Designing a nanobody against a cotton thioredoxin domain-containing protein

The target, a thioredoxin domain-containing protein from Gossypium: MKIRGIYSSKTINSMELYIKTFPNIPKIQPKVTSFHRATTKRKRMGNKASTAKIIEMQSASQWRAQLEASKQSNKLLVIDFSATWCGPCKWMEPVIEEYANLYADVEFIKIDVDTLEDVARQFKVEAMPTFVLVKKGKEICRLVGAKKTELQKLIEKHRFDN

The starting nanobody (VHH): EVQLVESGGGLVQPGGSLRLSCAASGFTFDDYFMSWVRQAPGKGLEWIGTIHGDGSAWYNPSLKSLVTISRDNSKNTLYLQMNSLRAEDTATYYCAADRDGIMTDGEVEADYWGQGTTVTVSS

Computed backbone of the complex, before any changes:
């Protein structure tokens, strides 16, 4: 797999080293198995209430119901694809909570890519965090990375469209 | 010009400790996720951990008890403290900077990479 570590336009030496180092290295097997899903048996009981405004999908059937509801609504749906091992995803959580409070007309949900692997695959989520914006059951755009300001701009742009 | 320069590598005995540094310049250090990644001879890259400018840090679970990542934003410097070193910790250690905080399954991505510093754990 190609690695995008060569995106520094000024760091030609690092770029050359990166290319030379990686062409012969097999794809690093996912460290996913070393730090994820160890605790899927626990239900998150929370004094740390997920706010009523952000709903974490617990099952494929719950997700399908959410998607069907989106088809019947004009509300913007923001899907936060994340993982428990993803530090930048955790870093974004208070930001998403702030946006959920600011934009009561927008539906926010969270999908753990390890718990709902098939849904993440259906959306071709390849990196975390990925935010997918949906209207009437259809993806209208997405944002990859922990980009606070850009996410807010996308929400503002799309929250009022039909 | 962006630069990331690792230092502090060298020869250390098993059971020893070592602190690596990464001096950064040419970008707004506080805004970046900074990471340590290592590569043992003949092996692929292994992510060690990541830290944001606000001090929040996350680690490869298999290494979490062995390492501590810190940063000093006033000095634009990233640190890796390693304890109880073993022969299998012999590797080249790289620092990396990524603004967007992107984590991928089975891959290591960053905007900028250092040249690496070599740590050899040997009696």
């Amino acid at each position: 797999m190609k690695i995008r570590g060569i995106y520094s336009s000024k760091t030609i030496n690092s770029m050359e080293l990166y290319i030379k180092t990686f062409p012969n290295i097999p794809k690093i097997q996912p460290k996913v198995t070393s730090f994820h899903r160890a605790t899927t048996k626990r239900k998150r009981m929370g004094n740390k209430a997920s706010t009523a405004k952000i709903i974490e999908m617990q099952s494929a059937s719950q997700w399908r119901a959410q998607l069907e509801a989106s088809k019947q609504s004009n509300k913007l749906l923001v899907i936060d694809f994340s993982a428990t091992w993803c530090g930048p995803c955790k870093w974004m959580e208070p930001v998403i909570e702030e946006y959920a409070n600011l934009y009561a007309d927008v539906e926010f949900i969270k999908i753990d890519v390890d718990t709902l692997e098939d849904v993440a695959r259906q959306f071709k989520v390849e990196a975390m965090p990925t935010f997918v914006l949906v209207k009437k059951g259809k993806e209208i755009c997405r944002l990859v990375g922990a980009k606070k300001t850009e996410l807010q701009k996308l929400i503002e742009k799309h929250r009022f469209d039909n | 010009e962006v630069q990331l320069v690792e230092s502090g590598g060298g020869l250390v005995q098993p059971g020893g400790s070592l602190r690596l540094s990464c001096a950064a310049s040419g970008f707004t250090f506080d805004d970046y996720f900074m990471s340590w990644v290592r590569q043992a001879p003949g092996k692929g890259l292994e992510w060690i951990g990541t830290i944001h400018g606000d001090g929040s840090a996350w680690y490869n679970p298999s290494l979490k008890s062995l390492v501590t990542i810190s940063r000093d934003n006033s000095k634009n410097t990233l640190y890796l403290q390693m304890n109880s070193l073993r022969a299998e910790d012999t590797a080249t250690y790289y620092c990396a900077a990524d603004r967007d905080g992107i984590m991928t399954d089975g891959e290591v991505e960053a905007d900028y990479w250092g040249q690496g510093t070599t740590v050899t754990v040997s009696s």

The site centers on the target's thioredoxin motif, W85 to C89, with nearby W91 and the loops around M128 and A146. At the start, binder F33 in CDR1 and H52, D54 and W58 in CDR2 gather around target W91. In CDR3, binder M103 lies against target W85, C86 and P88, while binder D100 forms a salt bridge with target K147. Numbering is sequential along each chain, with no antibody scheme. None of these nanobodies has been made or assayed, so all structures and binding effects are predictions.

The first variant combines H52->I and A110->D, and the predicted effect is strongly negative. In the starting design, binder H52 rests against target W91 and hydrogen bonds to it, while binder A110 only grazes target R4. Isoleucine cannot make that side-chain bond, and aspartate adds charge to an already acidic CDR3. Either could matter, but the variant has no reliable pose to inspect. The start remains the running best.

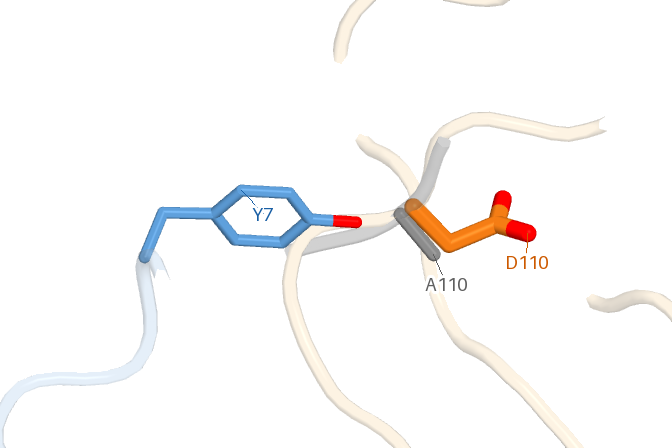
A110->D near target Y7, with the variant overlaid on the earlier pose, the old side chain gray, the new one orange and target residues blue. Only one of the repeated predictions is pictured each time, with dashes for its possible hydrogen bonds; some don't hold up in repeat predictions, and the text doesn't count them.

Next come F33->W and W58->F, which together give a predicted gain. Binder W33 keeps the contacts with target P88, W91 and A146, offering them a broader ring. Binder F58 still meets target G87 and W91 and now reaches K90. The pose adjusts, and binder G101 gains a backbone hydrogen bond to target A146. The exchanged ring sizes may fit this patch better, though neither substitution can be credited alone. Both are carried forward.

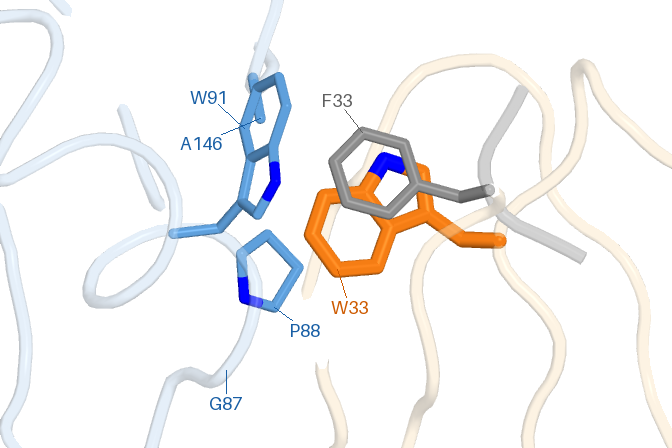
F33->W beside target G87, P88, W91 and A146.

Pairing G101->Y with D111->Q is computed to be very unfavorable. In the running best, binder G101 makes that backbone bond to target A146, and binder D111 leans on target K10. The variant cannot be placed with confidence. A bulky ring replacing glycine could disturb the close approach of the backbones, although removing a negative charge near a lysine might also contribute.

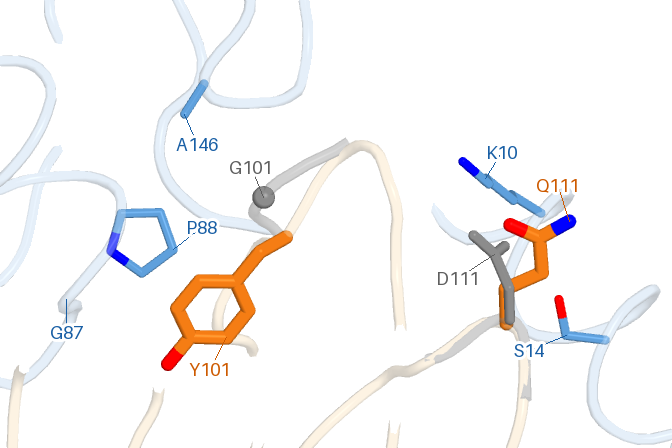
G101->Y and D111->Q overlaid on the earlier pose, with target K10, S14, G87, P88 and A146.

For D105->G alone, the predicted effect is about neutral. Binder D105 sits against target W85, whereas glycine only brushes target W85 and M128. The pose moves, and binder L45 loses contact with target I28. These contacts seem to count for little, and the running best is unchanged.

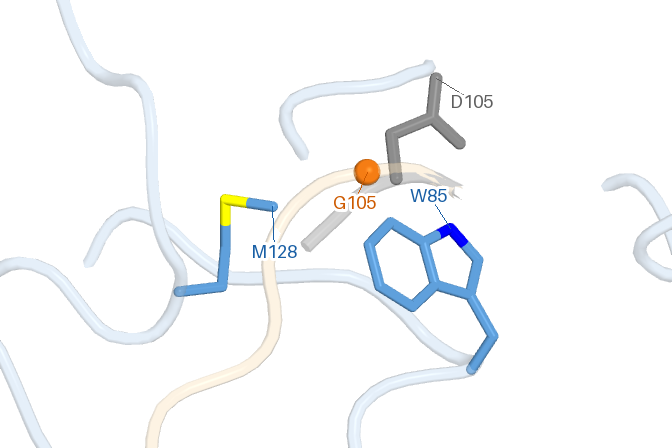
D105->G near target W85 and M128, with the old binder overlaid on the new pose.

F58->M brings a predicted loss. Binder F58 covers target G87, K90 and W91, but methionine retains only G87. A new contact between binder W113 and target I3 in the shifted pose apparently does not compensate. Since tryptophan and phenylalanine both reach target W91 from here, a flat ring probably suits this position better than a flexible hydrophobic chain.

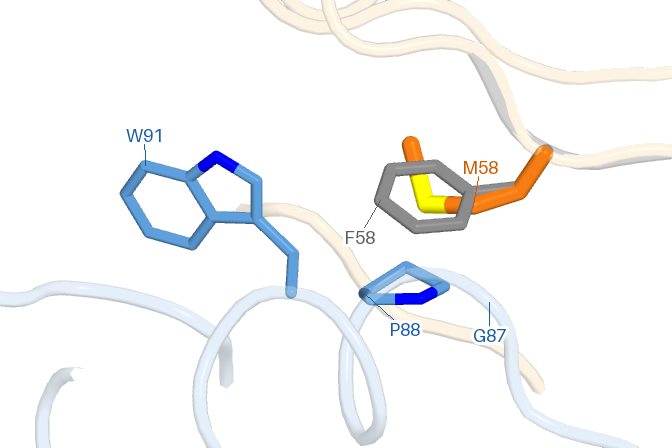
F58->M beside target G87, P88 and W91, with the old binder overlaid on the new pose.

With D98->N and G106->K, the prediction hardly changes. Binder position 98 has no persistent target contact with either side chain, and position 106 goes from none to a light touch on target Y18 and W85. The nanobody adopts a different pose without a clear advantage, so neither substitution is kept.

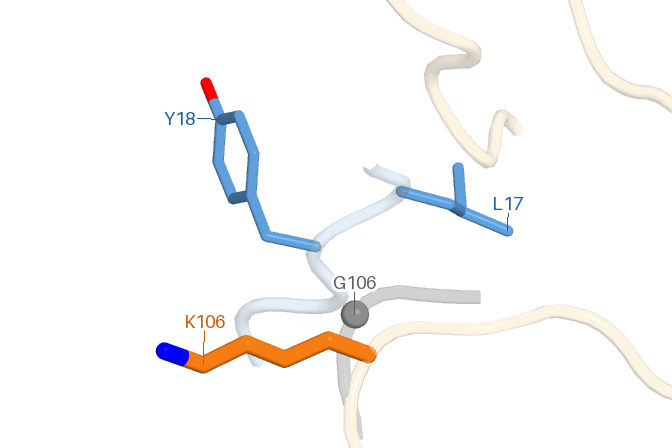
G106->K near target L17 and Y18, with the old binder overlaid on the new pose.

The single substitution W33->V produces a large predicted loss. Binder W33 spans target P88, W91 and A146, and with valine no dependable pose emerges. Valine is hydrophobic too, but its short, branched side chain probably cannot cover the surface that phenylalanine or tryptophan does.

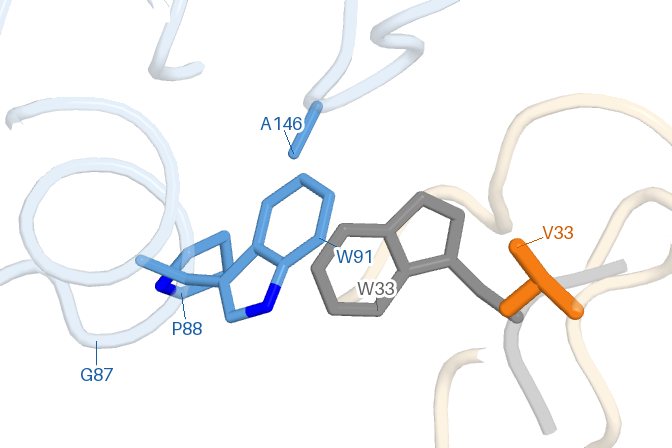
W33->V with target G87, P88, W91 and A146.

E107->L is computed to be favorable and joins the running best. Binder E107 only skims target P30, and the leucine has no consistent partner in this model, so direct contacts do not explain the result. As the pose shifts, binder I102 picks up target G145, while binder L45 and T104 lose their packing against target I28 and A127, respectively. Removing a charge may change how CDR3 settles.

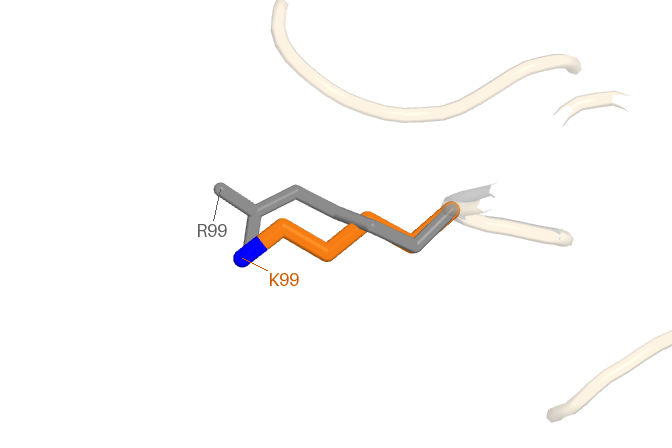
R99->K, with the old binder overlaid on the new pose and no target residue close enough to be drawn.



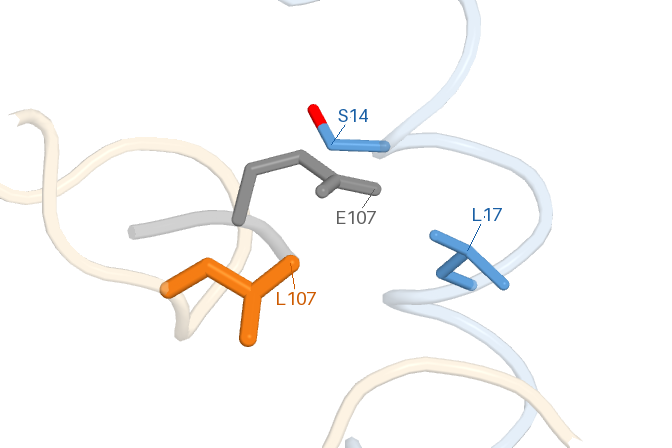
E107->L near target S14 and L17, with the old binder overlaid on the new pose.

Just before that substitution, and on the running best that still carries E107, R99->K is computed to be about neutral and is not kept. Neither arginine nor lysine at binder position 99 holds a steady contact with the target, and the charge is conserved, which fits the lack of effect despite a shift in pose.

On the running best with L107, D105->G again makes no appreciable predicted difference. Binder D105 now only grazes target W85, and glycine lightly touches target V32 and W85 as the pose moves. Such marginal contacts seem to offer little either way, and aspartate stays.

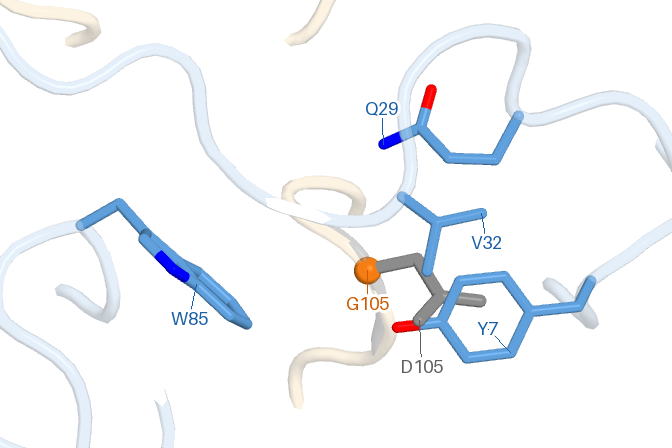
D105->G near target Y7, Q29, V32 and W85, with the old binder overlaid on the new pose.

When T104->K is combined with V108->P, the predicted effect is positive. Binder T104 has only glancing contacts with target W85, E126 and A127. In the adjusted pose, lysine lies along target E126 and A127 and forms a salt bridge with E126. Binder position 108 gives up a faint contact with target Y7, though proline may stiffen the loop. The charge pair is the more visible explanation, but its contribution is not isolated. Both substitutions enter the running best.

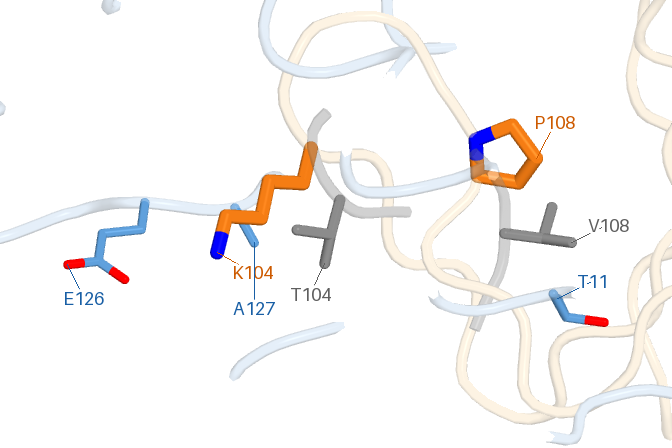
T104->K and V108->P with target T11, E126 and A127.

W33->I together with G106->V is computed to be strongly unfavorable. Binder W33 rests on target P88 and W91, whereas isoleucine makes no lasting contact. The pose shifts, binder V106 settles against target W85, which glycine only brushed, and binder H52 gains target P88. Given the earlier valine result at position 33, losing the aromatic ring is the likelier cause.

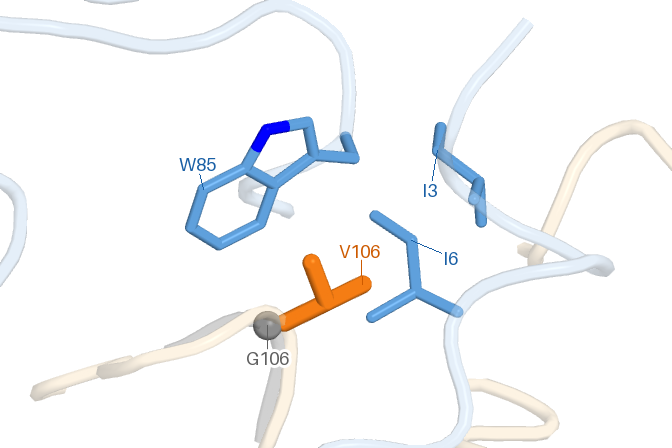
G106->V near target I3, I6 and W85, with the old binder overlaid on the new pose.

D105->G, now alongside K104 and P108, leaves the prediction essentially level. A slight contact with target W85 becomes slight contacts with target Y18, F22 and W85 in a shifted pose. The aspartate side chain looks dispensable, but removing it offers no clear benefit, so the running best stands.

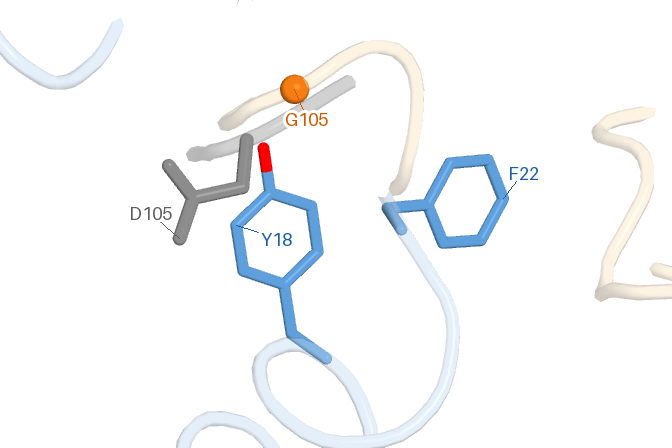
D105->G beside target Y18 and F22.

A variant with G101->R and I102->V shows a large predicted loss. Binder position 101 loses its backbone bond to target A146, and the arginine lies against target A127 and V144, near the like charge of K147. Binder position 102 leaves target V144 and G145 for W85, C86 and P88, displacing binder M103 and bonding to the backbone of target M128. In effect, the loop slips by one residue. Charge repulsion and a short valine in methionine's place are both plausible costs, and new contacts from binder W33, H52 and D100 do not appear to offset them.

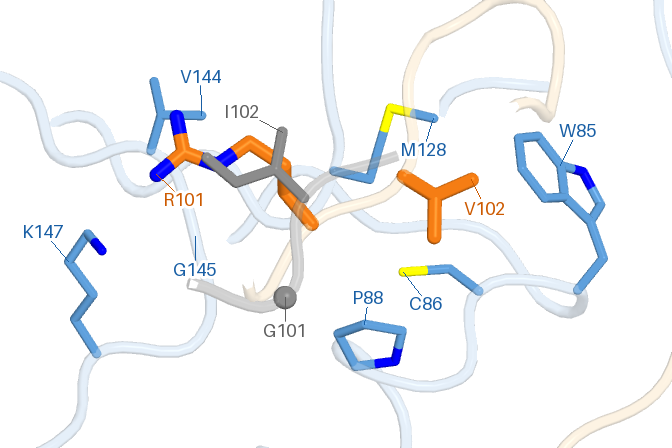
G101->R and I102->V among target W85, C86, P88, M128, V144 and K147, with the old binder overlaid on the new pose.

For I102->W with Y112->F, the predicted effect is strongly negative. Binder W102 keeps isoleucine's contacts with target V144 and G145 and adds A127, but the pose shifts and binder K104 loses its own packing on target A127. Binder position 112, without its hydroxyl, no longer holds target Y7. Tryptophan may crowd its neighbors, though the two substitutions cannot be separated.

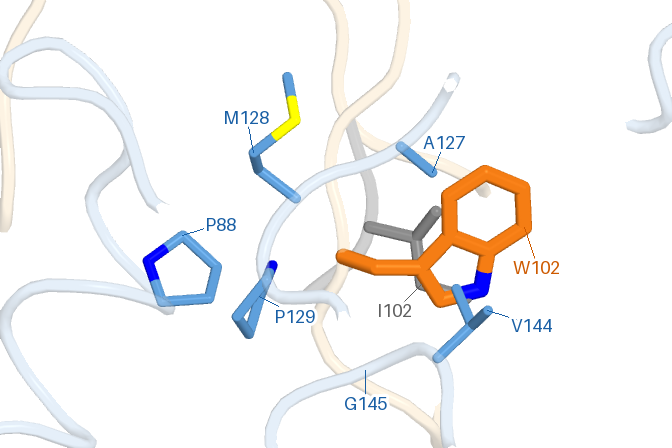
I102->W among target P88, A127, M128, P129, V144 and G145.

The best design overall carries F33->W, W58->F, T104->K, E107->L and V108->P. It shows a large predicted gain over the start, and its interface is modelled with confidence.

Its sequence: EVQLVESGGGLVQPGGSLRLSCAASGFTFDDYWMSWVRQAPGKGLEWIGTIHGDGSAFYNPSLKSLVTISRDNSKNTLYLQMNSLRAEDTATYYCAADRDGIMKDGLPEADYWGQGTTVTVSS

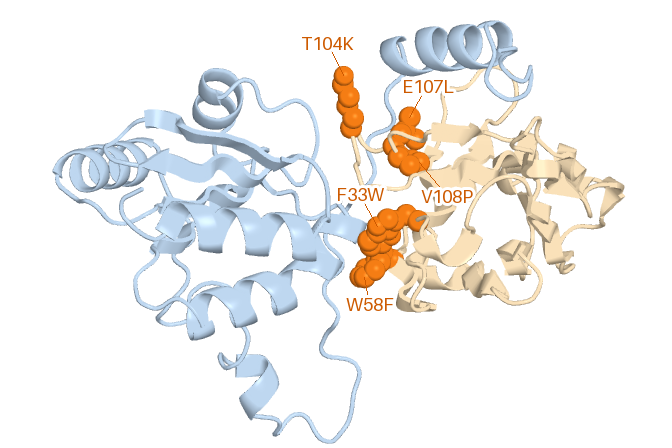
The final complex, with the target pale blue, the binder pale orange and side chains that differ from the start as orange spheres.

Against this target, the predictions favor aromatic rings around G87, P88 and W91. Tryptophan at binder position 33 and phenylalanine at 58 supply them, supported by packing from binder H52 and a hydrogen bond from binder D54 to target W91. They also favor a close-fitting CDR3, with the backbones of binder D100 and G101 bonded to target A146 and binder I102 against target V144 and G145. Binder M103, never itself substituted, covers target W85, C86 and P88 and bonds to the backbone of target M128.

Around that core, the favored design places a positive side chain at binder position 104 opposite target E126, a leucine at 107 that meets target Y18 in the final model, and a tyrosine at 112 against target Y7. Binder positions 99 and 105 tolerate the substitutions tried. The predictions argue against aliphatic replacements at 33 or 58 and, less certainly because the evidence comes from paired substitutions, against replacing H52, adding bulk at 101 or resizing I102.